Target: thioredoxin domain-containing protein from Weeksellaceae, possibly a single domain of it.

Target sequence: MRKILVTLALTALVISCNDKKTETVTTSSSSDSTKVEQTLKEVSKDELSQLIKAKENDTIYVTNFFATWCGPCMMEIPHFKEKMKELDGKPVKFTFVSIDDKKDWNTEVKKFGEEQQLSKHILLFDGQQFDDAFFSQNFKIWRGEGIPFTLVRKGNKTEEIEGSMSKEDLDQLLATFLK

Starting binder sequence: DDDDELLEYYYRKMQSAKNPKERKWFAKMYDKYRRYRRNSRGRRRRRRRYDRMIFNTFKSWYDYFAEQLA

This is the structural model for those sequences.
Amino acid sequence: MRKILVTLALTALVISCNDKKTETVTTSSSSDSTKVEQTLKEVSKDELSQLIKAKENDTIYVTNFFATWCGPCMMEIPHFKEKMKELDGKPVKFTFVSIDDKKDWNTEVKKFGEEQQLSKHILLFDGQQFDDAFFSQNFKIWRGEGIPFTLVRKGNKTEEIEGSMSKEDLDQLLATFLK
Amino acid sequence: DDDDELLEYYYRKMQSAKNPKERKWFAKMYDKYRRYRRNSRGRRRRRRRYDRMIFNTFKSWYDYFAEQLA
Repeated sequence: MRKILVTLALTALVISCNDKKTETVTTSSSSDSTKVEQTLKEVSKDELSQLIKAKENDTIYVTNFFATWCGPCMMEIPHFKEKMKELDGKPVKFTFVSIDDKKDWNTEVKKFGEEQQLSKHILLFDGQQFDDAFFSQNFKIWRGEGIPFTLVRKGNKTEEIEGSMSKEDLDQLLATFLK
Repeated sequence: DDDDELLEYYYRKMQSAKNPKERKWFAKMYDKYRRYRRNSRGRRRRRRRYDRMIFNTFKSWYDYFAEQLA
């Protein structure tokens, strides 16, 4: 087997020492709740069911179930982020449902949302609330066998994907909904 | 025991990995799975489904790695 070693040795020294954005516009005026809230939204079983049930509109709803400790989840989320950027302005909504333990919500999940710039797309769901009734009510196939899991829905059209998707798989899947 | 097998697999891969990035990844998975097992001890029956989802997620990742190396 031949190893392909591509070495690009470019040395560019850019010295930029001064950062003078001593900008002193108005200090924040005090107000209780401002927009700079990093608190992730928690959802109950019923709230989650309402969010994912079929809707009578043309919006494509992509719901991804993940956890911060899930390696395959972390490998596919960049593909979703790229797709969210490509589809900006189109009727496609992406939601990421964390099933992390509650003790990790304000640490691992909050940090993940901030680092990935996904906080507005993350819902916190207590995975201990999963039961047979919830799965049978909301999914044709999935019974919580594992994550990642992706639900894509447009009206009554539904696709359930168990396991991690490549960028190509995600592209092909969503193309069937965009037509 | 499937649980012990999966934990042992990650430990062995961590020990034998030649690539530093690969070694770090296996160490991360080993540590997360070990902590999951420790935290799930003594859990009530109600949590059984959630614990199974977690175990299956780790197991599917183990199987995926095994196939990529074959």

All structures and changes in binding described here are computed predictions, and none is confirmed by measurement.

## Variant 1: K21F and M53I

The starting binder has no reliably modelled placement, so neither K21 nor M53 has contacts to report. Does the K21F/M53I variant lose or gain predicted affinity?

Result: It gains predicted affinity and becomes the working design. I53, in helix 3, nestles against the target's F130, G144 and G146, while F21, in helix 2, finds no lasting partner. A branched hydrocarbon plausibly suits this aromatic and glycine surface, though neither mutation is tested alone.

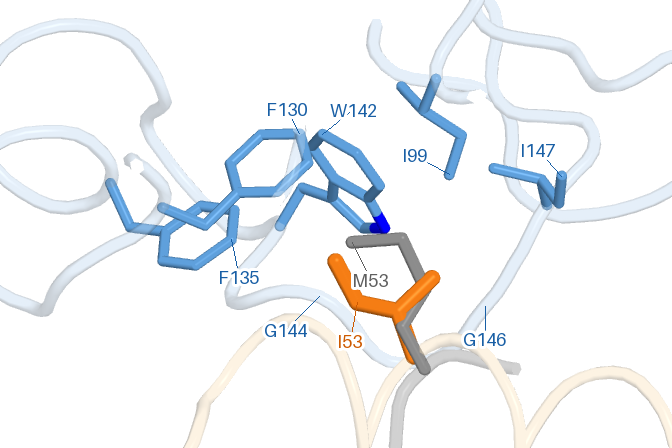
M53I near the target's F130, G144 and G146, with the old side chain gray, the new one orange and target residues blue. Dashes in these pictures mark polar contacts in a single prediction; the discussion ignores those that don't recur across predictions.

## Variant 2: R49M and Y50W

In helix 3, R49 touches the target's F130, D131 and F135 and forms a salt bridge with D132. Y50 contacts target I99, G127 and Q128, hydrogen-bonding to D101 and the I99 backbone. What would you expect from R49M with Y50W?

Result: Expect much weaker binding, with no dependable placement. Tryptophan is bulkier and lacks tyrosine's hydroxyl, which may matter, but the two effects cannot be separated.

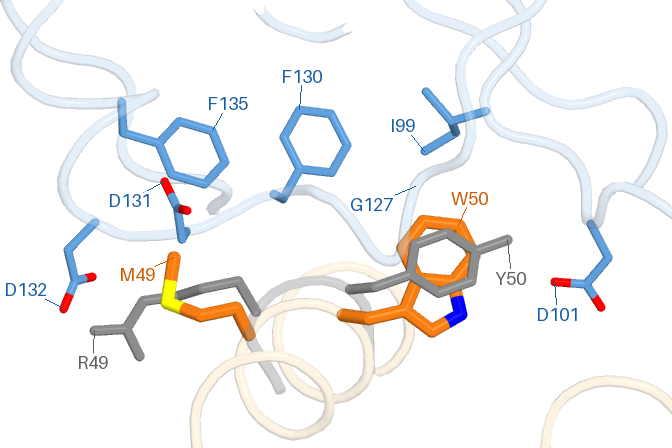
R49M and Y50W beside target I99, D101, F130 and D132.

## Variant 3: N39K

N39, in helix 2, has no consistent contact with the target. Could N39K weaken the predicted interaction?

Result: Yes, it likely does, and the binder's position becomes uncertain. The contacts offer no explanation.

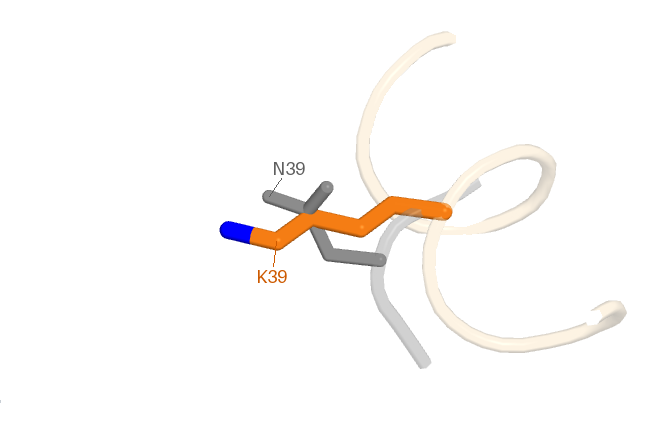
N39K, with no target residue near enough to be drawn.

## Variant 4: I54L

I54, in helix 3, rests against the target's W69. How does I54L alter the modelled interaction?

Result: The predicted interaction is diminished, and no reliable arrangement emerges. Leucine is the same size but branches farther from the backbone, so shape probably matters against this ring.

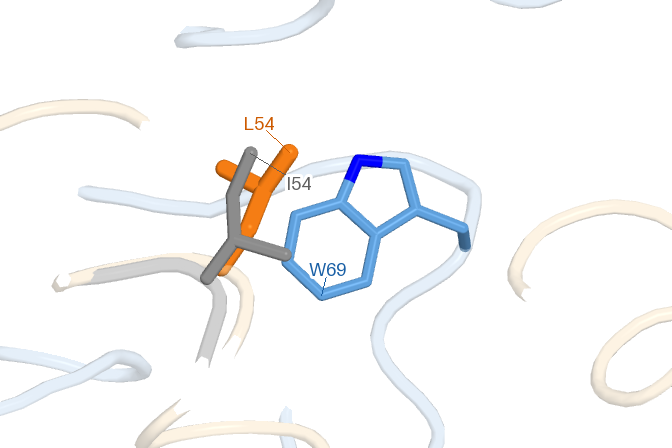
I54L beside target W69.

## Variant 5: I54V and N56E

I54 contacts the target's W69, and N56, also in helix 3, lies against target E145. Does combining I54V and N56E lower or raise predicted affinity?

Result: Predicted affinity falls sharply, and the placement is lost. Valine may cover W69 less well, and glutamate may repel E145. Either could be responsible.

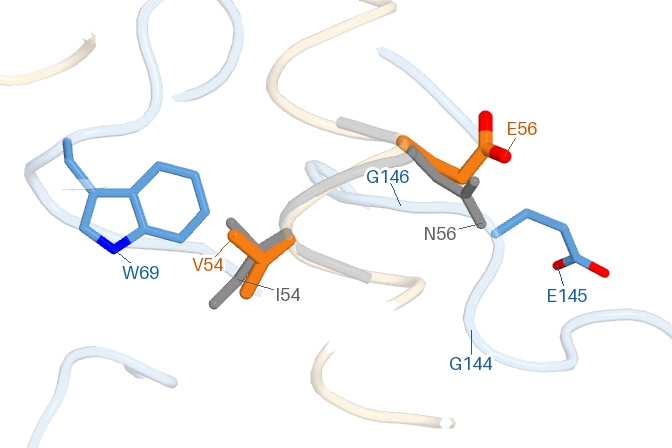
I54V and N56E near target W69 and E145.

## Variant 6: M29P and W61Q

M29, in helix 2, only grazes the target's W69 and G71. W61, in helix 3, leans on target P72 and M75. What should happen with M29P and W61Q?

Result: Expect weaker binding, without a trustworthy model of the complex. Proline could disrupt helix 2, and glutamine gives up an aromatic face suited to nonpolar partners.

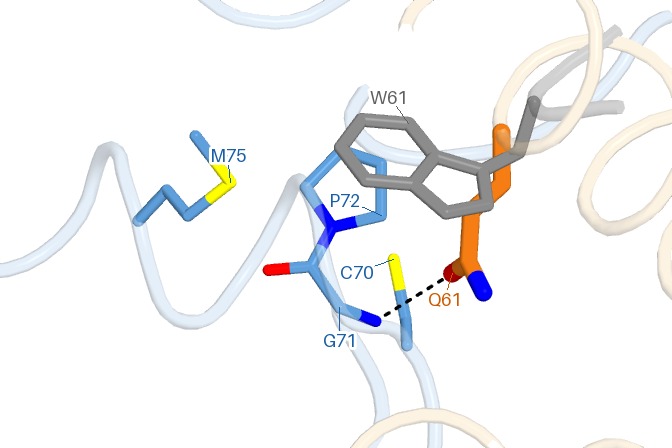
W61Q near target P72 and M75.

## Variant 7: K32R and W61F

K32, in helix 2, lies along the target's W69 and pairs its charge with D101. W61 touches target P72 and M75. Could K32R with W61F weaken predicted binding?

Result: Unlikely; it should stay similar, and the pair is not kept. R32 preserves both of lysine's contacts, while F61 reaches only P72. Binder R35 adds a salt bridge to target D101. Both swaps conserve the chemistry, which may explain the even outcome.

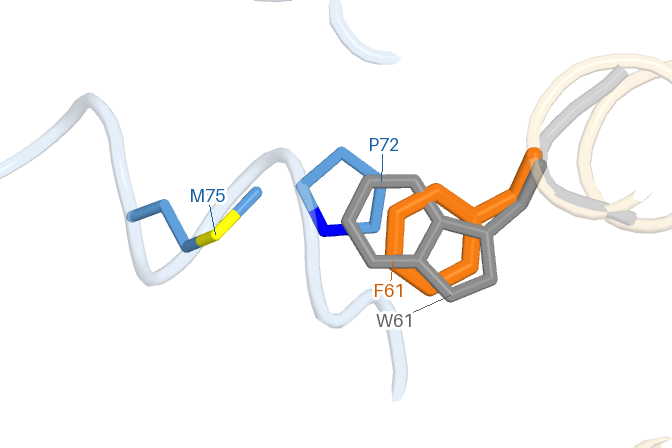
W61F beside target P72 and M75.

## Variant 8: R49A

R49 contacts the target's F130, D131 and F135 and makes a salt bridge to D132. What does R49A do to the modelled interaction?

Result: The predicted interaction is enhanced, and R49A joins the working design. A49 still touches both phenylalanines, while binder R52 takes over the bridge to D132. A small nonpolar group apparently suffices when a neighbour supplies the charge. This also casts suspicion on Y50W in variant 2, although methionine may itself fit poorly.

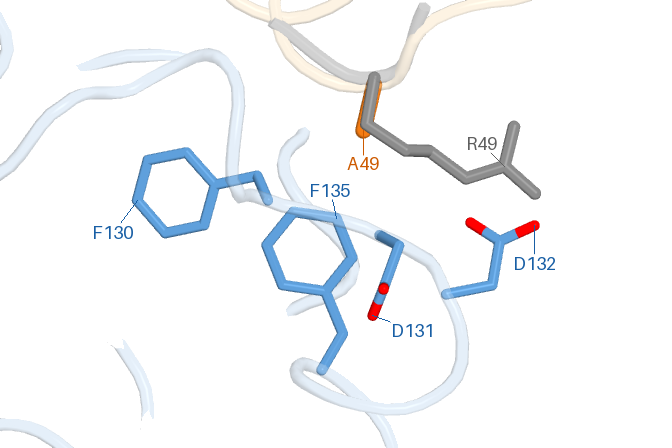
R49A among target F130, D131, D132 and F135.

## Variant 9: R47S

R47 sits in the loop before helix 3 and has no persistent target partner. Is R47S predicted to lose or gain affinity?

Result: It loses predicted affinity. The binder shifts, and S47 touches target Q128, hydrogen-bonding to it through its own backbone and also to the F130 backbone. Binder R52 bonds to the target's R143 backbone and W61 reaches G71, but binder R48 loses its hydrogen bond to Q128. The added contacts apparently fail to offset the rearrangement.

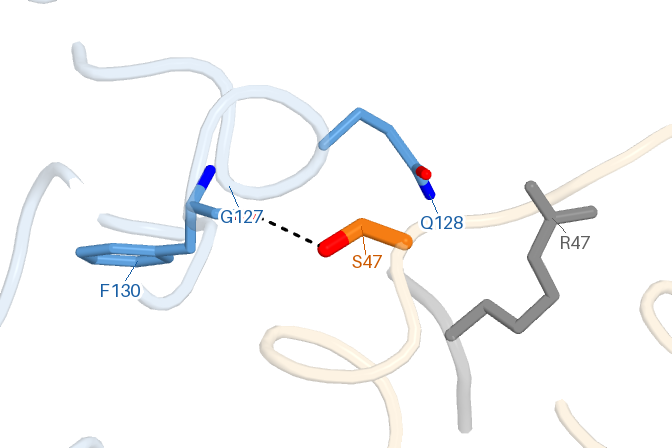
R47S near target G127, Q128 and F130, with the old binder overlaid on the new pose.

## Variant 10: K32F and F58T

K32 meets the target's W69 and D101, and F58, in helix 3, also presses against W69. What would you expect from K32F with F58T?

Result: Expect far weaker binding, with no credible placement. The pair removes a salt bridge at one position and an aromatic contact at the other, and either loss might contribute.

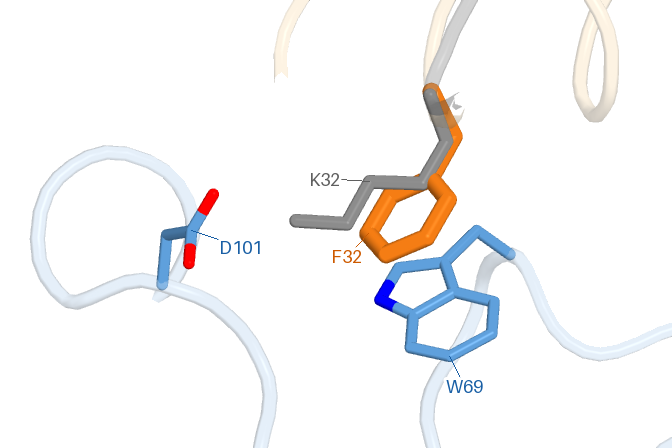
K32F near target W69 and D101, with the variant overlaid on the earlier pose.

## Variant 11: K28T

K28, in helix 2, forms a salt bridge with the target's E108. Could K28T weaken the predicted interaction?

Result: Yes, it likely weakens it. T28 touches target W69 instead, which seems a poor exchange for a long, positive side chain that reaches the glutamate.

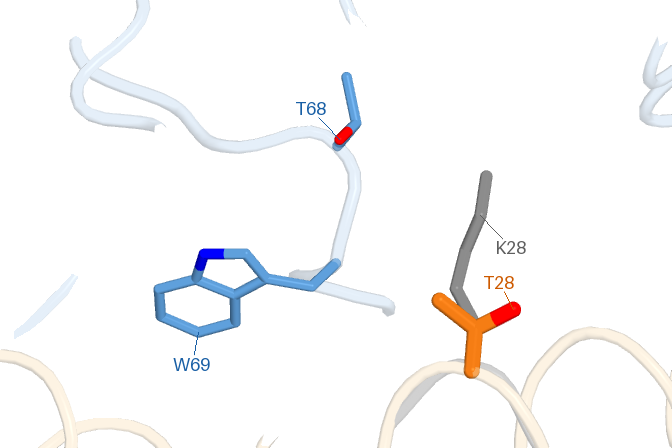
K28T near target T68 and W69, with the old binder overlaid on the new pose.

## Variant 12: T57V

T57, in helix 3, touches the target's W69 and I147 and hydrogen-bonds to the I147 backbone. How does T57V change the modelled interaction?

Result: The predicted interaction is diminished. V57 keeps both nonpolar contacts, and binder I53 and W61 newly reach target I147 and G71, respectively. Since valine resembles threonine in shape but has no hydroxyl, the missing hydrogen bond is the likely cost.

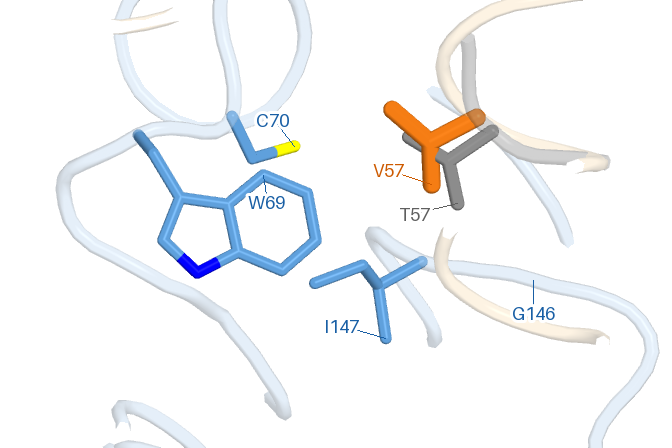
T57V near target W69 and I147, with the old binder overlaid on the new pose.

## Variant 13: I54V

I54 sits against the target's W69. Does I54V alone lose or gain predicted affinity?

Result: It loses a great deal in the prediction, although V54 still touches W69. With leucine also faring worse, this site seems to need both isoleucine's reach and its branching. I54V alone may therefore account for variant 5.

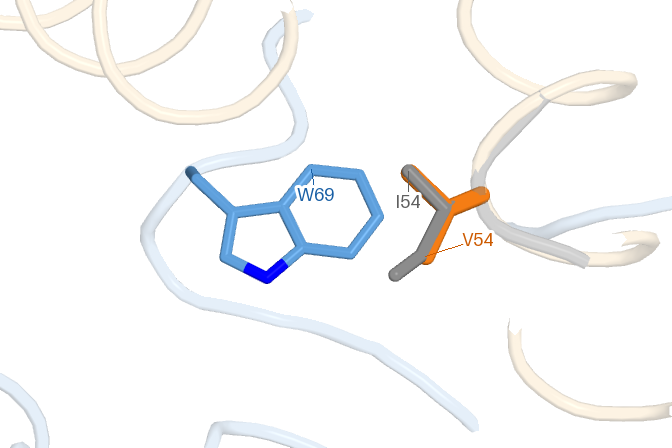
I54V beside target W69.

## Variant 14: K32F and W61F

K32 contacts the target's W69 and bridges to D101, while W61 covers target P72 and M75. What would you expect from K32F with W61F?

Result: Expect stronger binding, and both mutations enter the working design. F32 keeps the W69 contact without the salt bridge, and F61 touches P72 and M75. As the binder shifts, its Y50 trades the hydrogen bond to the target's I99 backbone for packing against D101, its I53 reaches I147, and its Y64 meets L5.

Comparison with variant 7 suggests that a ring at position 32 suits W69, at least alongside F61. It also makes F58T the likelier problem in variant 10.

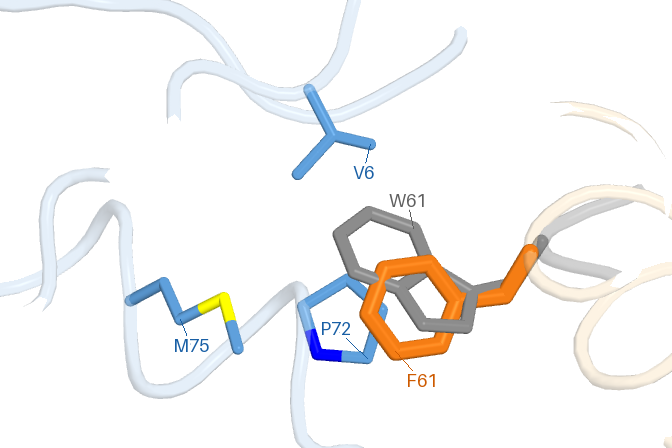
W61F near target V6, P72 and M75, with the old binder overlaid on the new pose.

## Variant 15: F21L and E22P

In helix 2, F21 now touches the target's S16, and E22 brushes L10 and L13. Could F21L with E22P weaken predicted binding?

Result: Yes, probably by a large margin. L21 only skims target L10, and P22 has no stable partner. The binder moves, its Y50 and R52 gaining hydrogen bonds to the target's I99 and R143 backbones. However, binder M29, Y50 and F61 lose their packing against target G71, D101 and M75, respectively. Proline may distort the helix, though the lost ring could also matter.

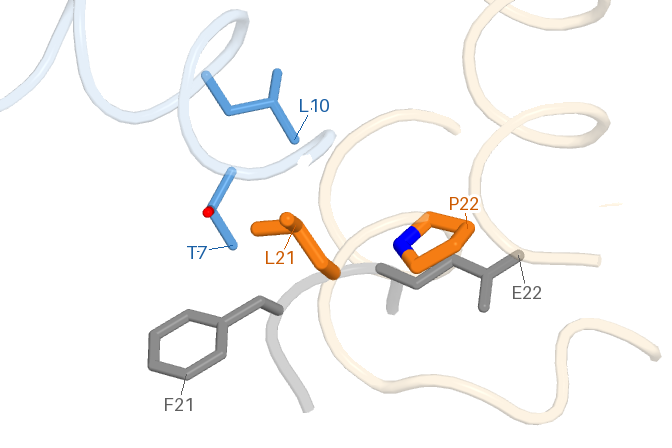
F21L and E22P near target T7 and L10, with the old binder overlaid on the new pose.

## Variant 16: W25V

W25, in helix 2, lies against the target's G71 and M74. How does W25V alter the modelled interaction?

Result: The predicted interaction is enhanced, and W25V is kept. V25 touches only G71, while binder F21 gains a contact with target M75 and binder Y64 leaves target L5. Removing the bulky ring may let helix 2 settle more comfortably.

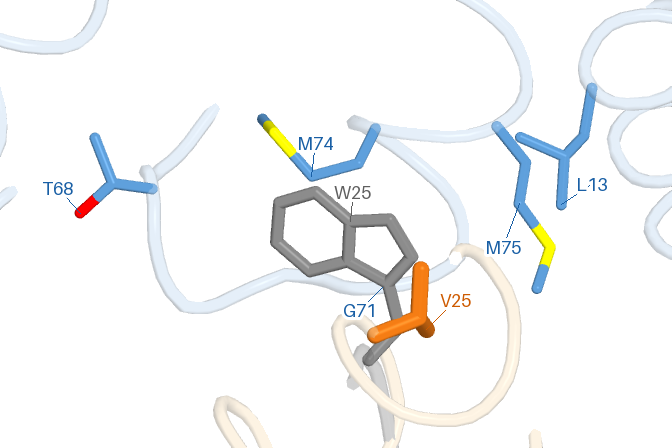
W25V near target G71, M74 and M75.

## What the target wants

Variant 16 is the best design overall, carrying K21F, W25V, K32F, R49A, M53I and W61F. It is predicted to bind far better than the starting binder, with a confidently modelled interface.

Final sequence: DDDDELLEYYYRKMQSAKNPFERKVFAKMYDFYRRYRRNSRGRRRRRRAYDRIIFNTFKSFYDYFAEQLA

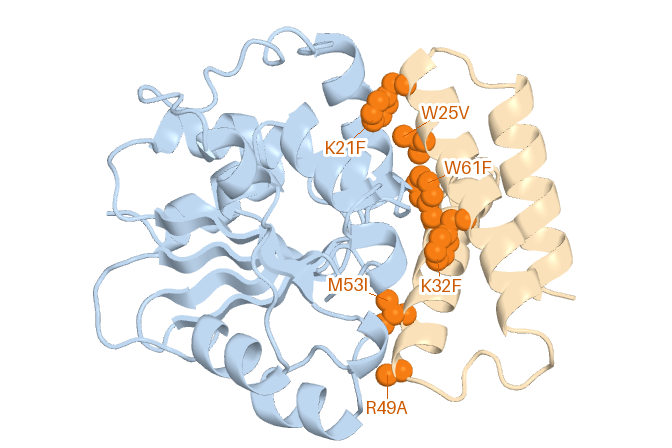
The final complex, with the target pale blue, the binder pale orange and the side chains changed from the start as orange spheres.

The predictions favor a nonpolar cluster around the target's W69, built from binder F32, I54, T57 and F58, with isoleucine preferred specifically at 54. Nearby, binder F21, V25, M29 and F61 cover the target's G71, P72 and M75, and valine does better than tryptophan at 25. On the target's F130 side, the predictions favor a small residue at binder position 49, accompanied by isoleucine at 53.

Polar contacts complete the modelled interface. Binder K28 and R52 pair with target E108 and D132, binder R48 and Y50 hydrogen-bond to target Q128 and D101, and binder N56 and T57 bond to the target backbone at E145 and I147.

The predictions argue against removing the charge at 28 or the hydroxyl at 57, reshaping I54, or introducing N39K or R47S. Prolines in helix 2, tryptophan at 50, glutamate at 56 and polar replacements at 58 or 61 also look unfavorable, though each appears only alongside another mutation.